# A nanobody against a cyanobacterial WGR domain protein

The nanobody covers a stretch of β-sheet and its adjoining loops on a WGR domain-containing protein from Cyanophyceae. This surface mixes exposed hydrophobic side chains with arginines and acidic residues. Every structure and binding outcome I describe is a computational prediction, and none has been measured.

The target, possibly one domain of a longer protein: MPTYEMELWQTHRWQKETRYYICRLEQDLFGQWLISSEWGGLRVGRRRLREELYDTYDLALARLEQVNRKRIRRKYERALW

The starting nanobody: QVQLQQSGGGLVQAGGSLRLSCAASGRTSSISAMGWFRQAPGKEREFVGGIYWSSGSTTYADSVRGRFTISRDDAKATVYLQMNSLKPEDTAVYYCATQLPYRSPYDEGPQDIWGQGTQVTVSS

Backbone model:
Amino acid sequence: MPTYEMELWQTHRWQKETRYYICRLEQDLFGQWLISSEWGGLRVGRRRLREELYDTYDLALARLEQVNRKRIRRKYERALW
Amino acid sequence: QVQLQQSGGGLVQAGGSLRLSCAASGRTSSISAMGWFRQAPGKEREFVGGIYWSSGSTTYADSVRGRFTISRDDAKATVYLQMNSLKPEDTAVYYCATQLPYRSPYDEGPQDIWGQGTQVTVSS
Repeated sequence: MPTYEMELWQTHRWQKETRYYICRLEQDLFGQWLISSEWGGLRVGRRRLREELYDTYDLALARLEQVNRKRIRRKYERALW
Repeated sequence: QVQLQQSGGGLVQAGGSLRLSCAASGRTSSISAMGWFRQAPGKEREFVGGIYWSSGSTTYADSVRGRFTISRDDAKATVYLQMNSLKPEDTAVYYCATQLPYRSPYDEGPQDIWGQGTQVTVSS
């Protein structure tokens, strides 16, 4: 009986020229905290995926913030789509 | 393009055992975890237990811990639920499920795939 706290879930979409980066803070099918990252080219169908499990919301949130700061440092902008 | 086919189930007396199977077909390389859920009449669907594919790590709901065991056969892309010491409260339709990655960067959610359901009835 996992408790899904969907109000805490976040999706952040980043773009630099034709490349994109998406990072999601969610819970998986078992209710465990999950950072899902996806990146690739918008025109080319090549996608990379990474999933990271965390014991607590606070740990997952800290990771999400780290990922977002890295995108800003690398000159990504918030995607409009 | 992943389908889940369930088998097993049936009627058993309290204290008995059953084993459920969930066989995945299609593009099974995208499966990273498989879970079991159940729904008794008039109740919401509840989590029973699950297994992560790469680590083999399992987790169980408190109500079944110590009585149910999840295992897998990687070659067959199949997950099993071994149910021991069954109680009348375990009576439900059991579902296996997996969650596939988002199809595209524009999708709002992952793709949930469910098996067809298997009735388990535990009599006193």

Numbering runs sequentially along each chain, with no antibody scheme applied. Initially, binder A33, F37, F47, Y52 and Q99 gather around the target's D28–L29–F30 turn. In CDR3, P101 rests on target L49, Y102 lies against target R24 and E26, and P105 and Y106 meet target W81. Each design is built on the best so far, which I call the working design.

## Y102F/D107T

With the starting nanobody as the baseline, Y102F/D107T sharply lowers predicted affinity. No reliable pose emerges. Phenylalanine cannot keep Y102's side-chain hydrogen bond to target E26, while D107 was using its backbone to bind target R13. Losing the hydroxyl is a plausible cause, but I cannot separate these two CDR3 replacements.

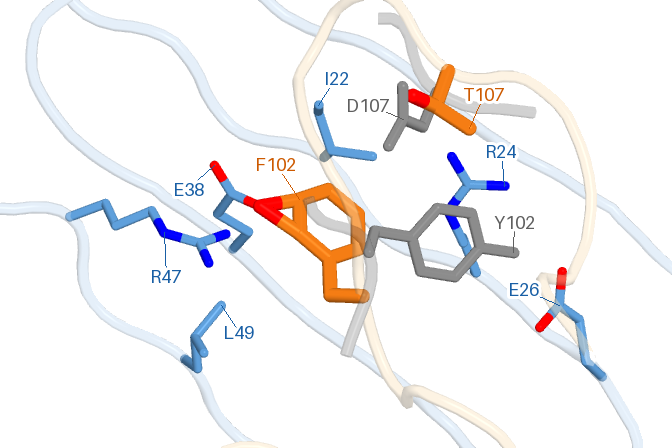
Y102F/D107T near target R24, E26 and R47, with old side chains gray, new ones orange and target residues blue. Only one of the repeated predictions is pictured each time, with dashes for its possible hydrogen bonds; the description keeps to bonds found in a majority of the models.

## I51A/Y102D

All told, the I51A/Y102D variant is predicted to bind much more weakly. It too cannot be placed with confidence. I51 in CDR2 only grazes target F30, though shrinking it could disturb the nanobody's own packing. Aspartate at 102 would bring a negative charge toward target E26. Either could be responsible.

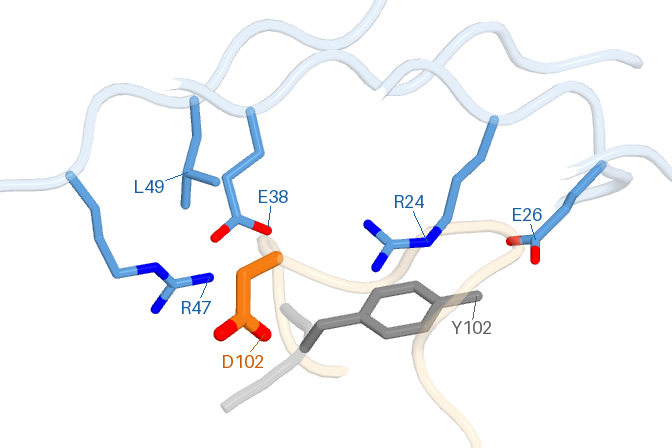
Y102D beside target R24, E26 and R47, with the variant laid onto the earlier design's pose.

## P105Y

My reading of the prediction is that P105Y weakens binding. The tyrosine keeps proline's packing against target Y20 and W81 and adds I22 and L42. However, the backbone hydrogen bond to target R13 disappears, and binder Y106 leaves W81. I suspect proline holds this part of CDR3 in a shape that matters more than the extra contact.

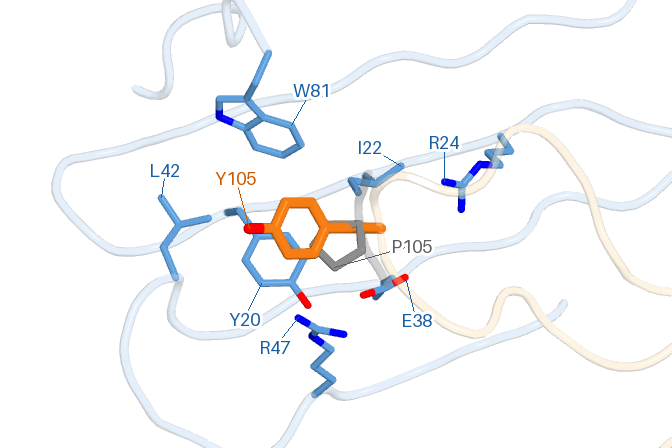
P105Y among target Y20, I22, L42 and W81.

## G50T/Y102Q

Against the working design, G50T/Y102Q greatly reduces computed affinity. The nanobody shifts position. T50 in CDR2 leans on target F30, which glycine hardly reached, but binder Y52 loses that ring. Q102 keeps none of tyrosine's interactions and merely brushes target L49 and E51, while P105 lets go of target R13 and W81. Either replacement could drive the shift.

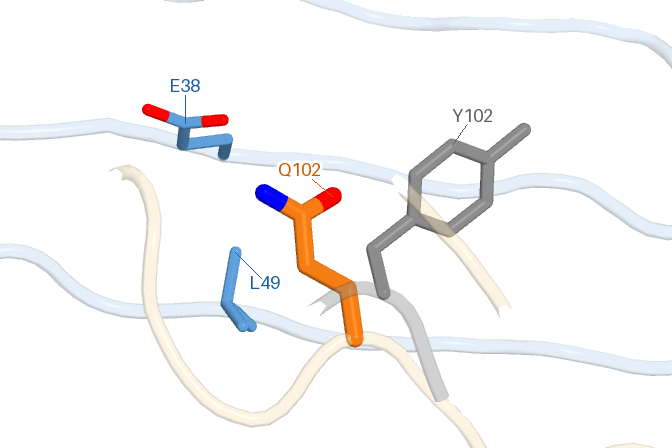
Y102Q near target E38 and L49, with the old binder laid onto the new pose.

## G50I

Overall, the G50I variant is expected to bind far more weakly. There is no dependable pose to inspect. Glycine sits just within reach of target F30, so I infer that a branched side chain crowds the space this ring occupies. That would also fit the design containing G50T.

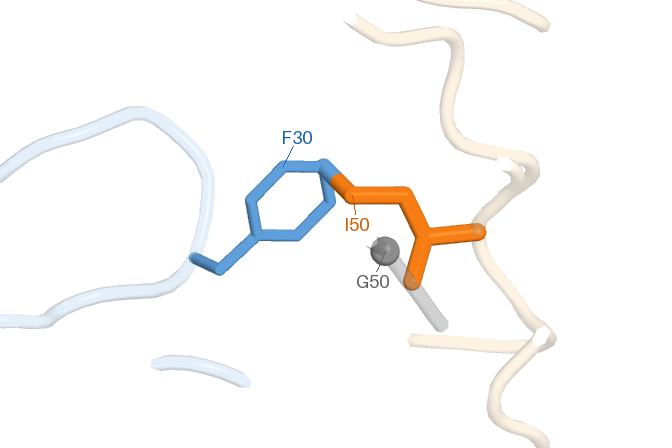
G50I next to target F30.

## A33H

My guess from the model is that A33H strengthens binding. In CDR1, alanine touched only target F30. Histidine packs along D28, L29 and F30 and hydrogen-bonds to the L29 backbone, while framework R45 picks up target M1. A polar ring seems well suited to a turn that exposes both hydrophobic side chains and backbone. A33H joins the working design.

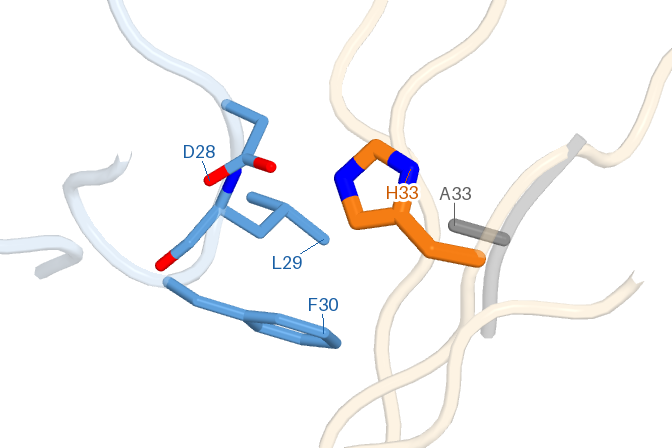
A33H against target D28, L29 and F30.

## Y102R

Taking the A33H design as the baseline, Y102R raises predicted affinity. Arginine preserves the packing on target R24 and the backbone hydrogen bond to target R47, and turns the hydrogen bond with E26 into a salt bridge. Binder Q99 also gains a hydrogen bond to the target's L29 backbone. Pairing with E26 apparently outweighs the nearby positive charge of R24. The working design now carries A33H/Y102R.

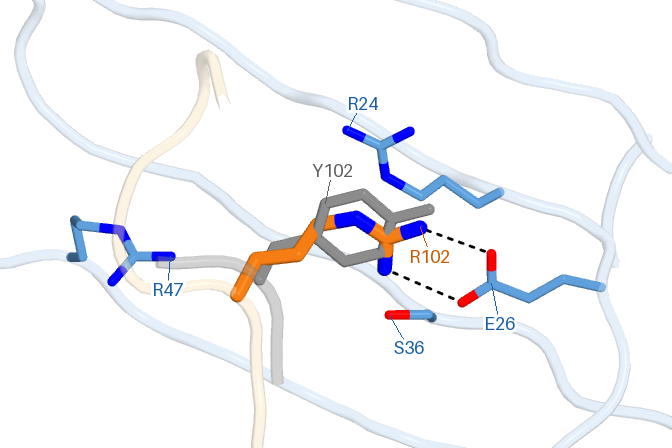
Y102R with target R24, E26, S36 and R47.

## P101W

On balance, the P101W variant binds much more weakly in the prediction. Proline rested on target L49, whereas tryptophan lies against E51. Binder Q99 loses its bond to the L29 backbone and bonds to target Y4, and target P2 passes from binder F47 to F37. In this setting, the large ring seems to unsettle the surrounding interface.

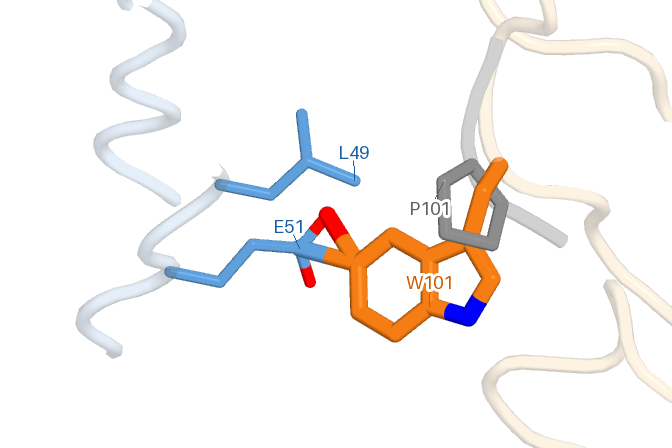
P101W near target L49 and E51.

## T98L

I expect from the model that T98L weakens binding. Both side chains, at the base of CDR3, make only glancing contact with target L29. The differences lie elsewhere: binder F37 and R45 release target M1, while Q99 and D112 bond to target Y4. The effect is probably indirect, through how the loop sits.

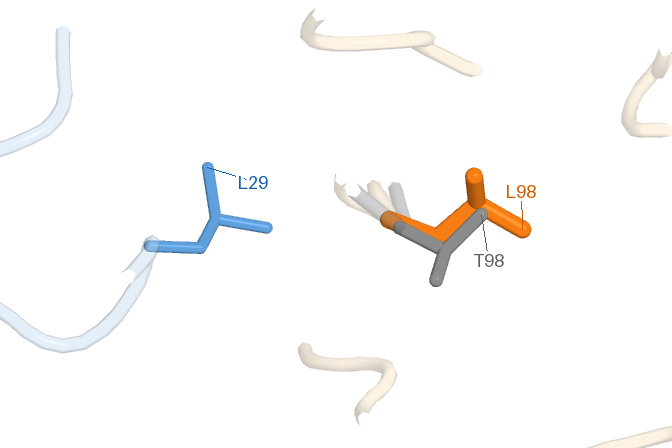
T98L beside target L29.

## G35N

Relative to the working design, G35N lowers predicted affinity by a wide margin. The complex has no convincing pose. Like G50, this CDR1 glycine lies at the edge of contact with target F30. Asparagine probably intrudes on the room left for the target's hydrophobic turn, and brings a polar group into it.

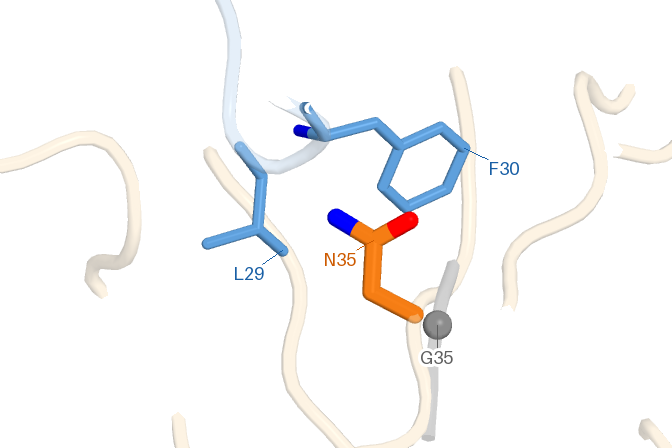
G35N near target L29 and F30, with the variant laid onto the earlier design's pose.

## H33S/P101W

Taken together, H33S/P101W gives a variant predicted to bind far more weakly. Serine retains target F30 but gives up histidine's packing on D28 and L29 and its hydrogen bond. W101 reaches both target L49 and E51. Since P101W alone already fares badly, I cannot say how much the serine costs.

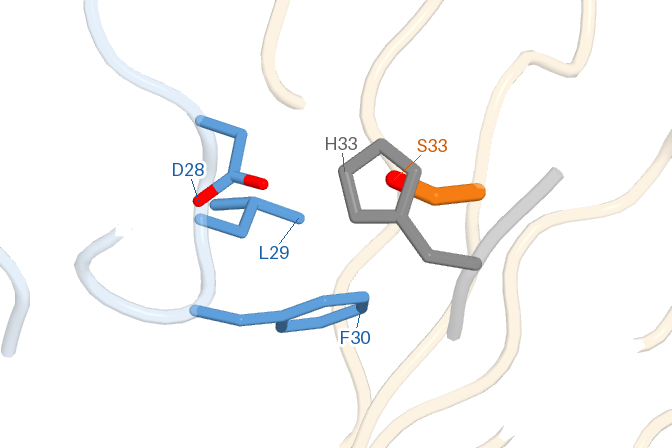
H33S at target D28, L29 and F30.

## S104R

The prediction suggests to me that S104R weakens binding. This CDR3 serine skims target E38 and R47. Arginine forms no salt bridge with E38 and remains marginally in touch with R47, while binder P105 slips off target W81. An unpaired positive charge near a target arginine may be unwelcome.

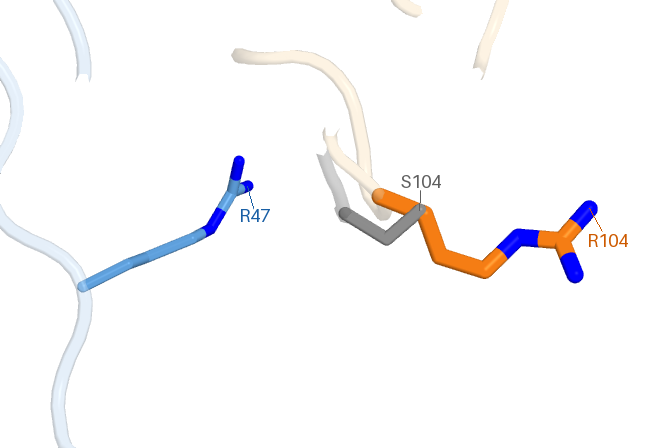
S104R near target R47.

## P101N

Compared with the working design, P101N cuts computed affinity heavily. Asparagine trades proline's packing on target L49 for faint contact with L49 and E51, and binder F37 and R45 lose target M1. The small polar side chain seems to offer nothing in return for proline's hydrophobic surface and rigidity.

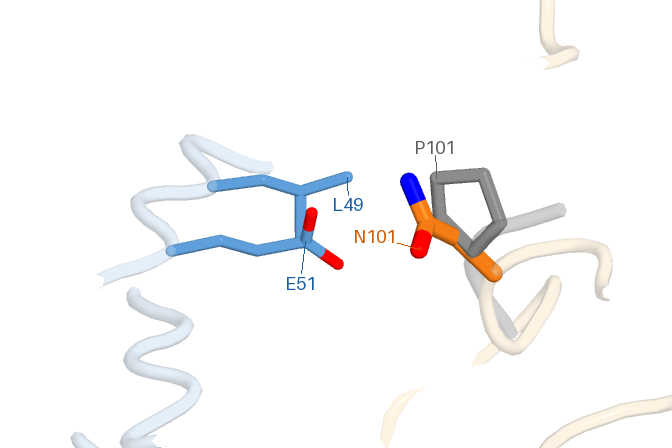
P101N near target L49 and E51.

## Y106L

All told, the Y106L variant is predicted to bind about as well as the working design. Leucine takes over tyrosine's place against target W81, although neighboring P105 loses contact with that residue. An aromatic ring appears dispensable at this CDR3 position. With no clear gain, Y106 stays.

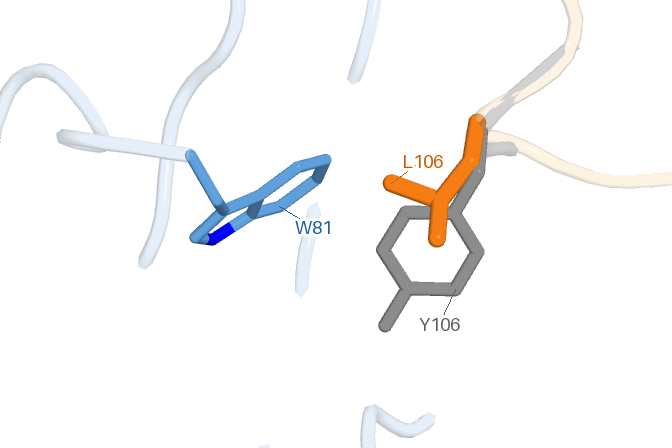
Y106L against target W81.

## Y106F

My guess from the model is that Y106F leaves binding essentially unchanged. Phenylalanine also rests on target W81, and P105 again loses that contact. Together with leucine, this suggests that hydrophobic cover is enough and the hydroxyl adds little. The working design keeps its tyrosine.

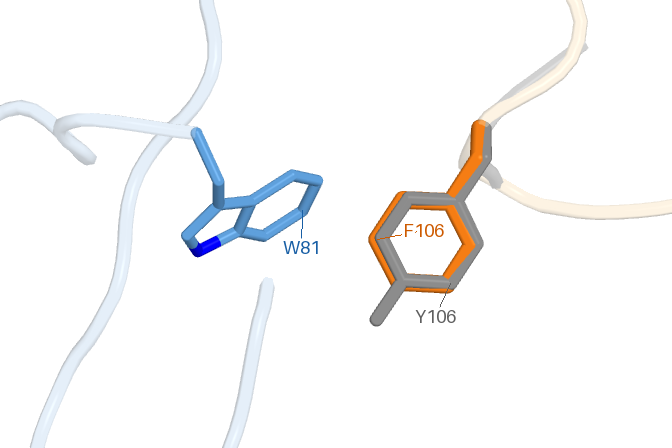
Y106F against target W81.

## R102I

With the working design as the baseline, R102I drastically lowers predicted affinity. The salt bridge to target E26, the packing on R24 and the backbone bond to R47 all vanish, and isoleucine ends up against target W9. This single replacement supports what the earlier pairs only suggested: position 102 seems to need a long side chain that can donate a hydrogen bond to E26.

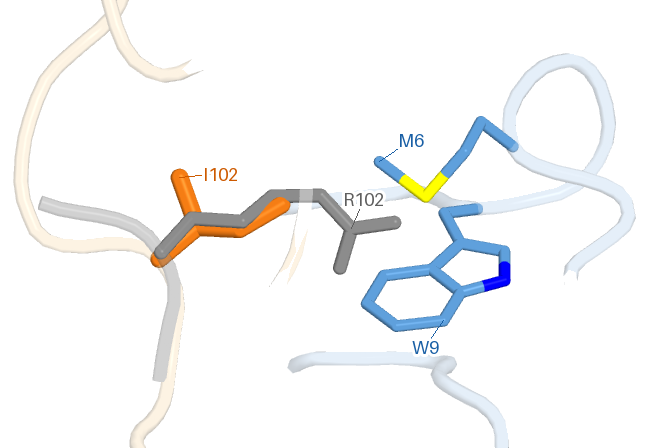
R102I near target M6 and W9, with the old binder laid onto the new pose.

## S32D

Overall, the S32D variant is expected to bind more weakly. Serine in CDR1 sits at the fringe of target E51, and aspartate puts a negative charge close to that carboxylate. Binder Q99 also loses its bond to the target's L29 backbone. Repulsion is the simplest explanation.

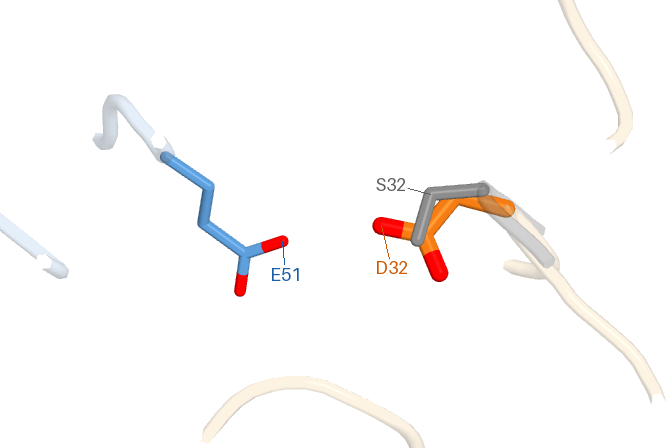
S32D beside target E51.

## S32Y/T98M

I read the prediction as S32Y/T98M weakening binding considerably. Unlike serine, Y32 packs against target E51 and hydrogen-bonds to it. M98, like threonine, scarcely reaches target L29, and Q99's bond to the L29 backbone is lost. The contacts do not account for so large a drop. T98L makes me suspicious of bulk at 98, but neither replacement is isolated here.

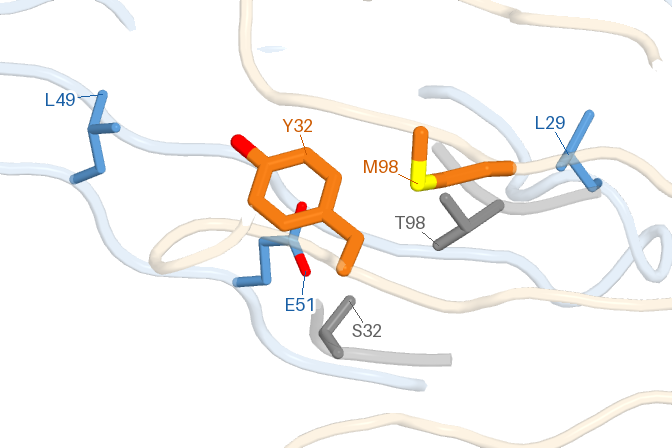
S32Y/T98M with target L29, L49 and E51.

## Q99R/P101W

Against the working design, Q99R/P101W raises predicted affinity. Glutamine packed on target L29 and bonded to its backbone; arginine lies along D28 and L29 and bonds to the Q27 backbone. W101 now spreads across target S36, L49, R50 and E51, where proline packed only on L49. Binder S32 and Y52 engage E51 and D107 regains target R13, although R103 loses its backbone bond to target R47.

Because P101W alone is predicted to be so damaging, R99 evidently changes how the tryptophan is accommodated, perhaps by reseating the loop. Q99R is untested alone, so I credit the pair, and both are kept.

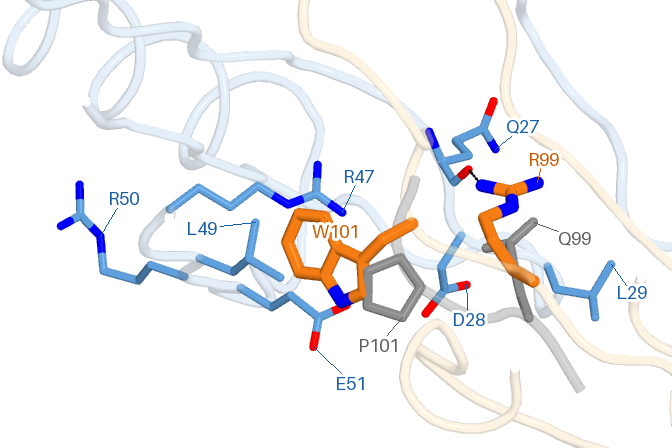
Q99R/P101W among target Q27, D28, L29, L49, R50 and E51.

## The resulting complex

The best design overall is A33H/Q99R/P101W/Y102R. It has a confidently modelled interface and is predicted to bind far more strongly than the starting nanobody.

Its sequence: QVQLQQSGGGLVQAGGSLRLSCAASGRTSSISHMGWFRQAPGKEREFVGGIYWSSGSTTYADSVRGRFTISRDDAKATVYLQMNSLKPEDTAVYYCATRLWRRSPYDEGPQDIWGQGTQVTVSS

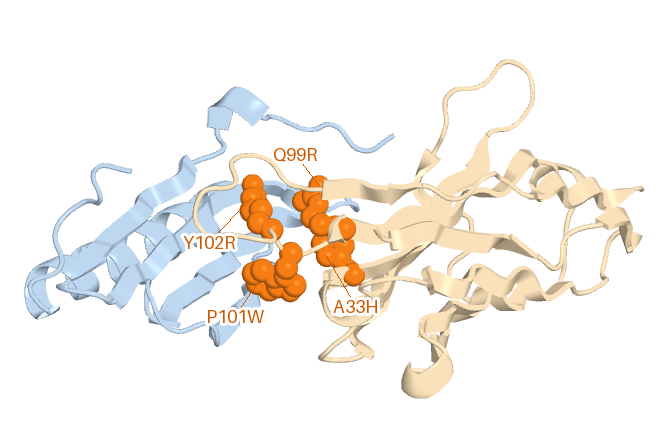
The whole final complex, with the target pale blue, the binder pale orange and side chains that differ from the start as orange spheres.

## What this target wants from a binder

The predictions favor a close fit around the target's Q27–F30 turn. Binder H33 and R99 combine packing with hydrogen bonds to its backbone, and F37, F47 and Y52 supply aromatic walls. Glycines at 35 and 50 appear to leave necessary room.

On the sheet, they favor a long hydrogen-bond donor at 102 to meet target E26, with arginine ahead of tyrosine. Tryptophan at 101 is favored over target L49–E51 only in the company of R99; with Q99, proline is the best residue tried. Toward target Y20 and W81, the preference is for proline at 105 and a hydrophobic side chain at 106, where tyrosine, phenylalanine and leucine serve about equally.

The models argue against an acid at 32 beside target E51, arginine at 104 near target R47, more bulk at 98, asparagine at 101 and a purely hydrophobic residue at 102. Extra contact at one position is no guarantee of better predicted binding, so judge each replacement by what happens to its neighbors as well.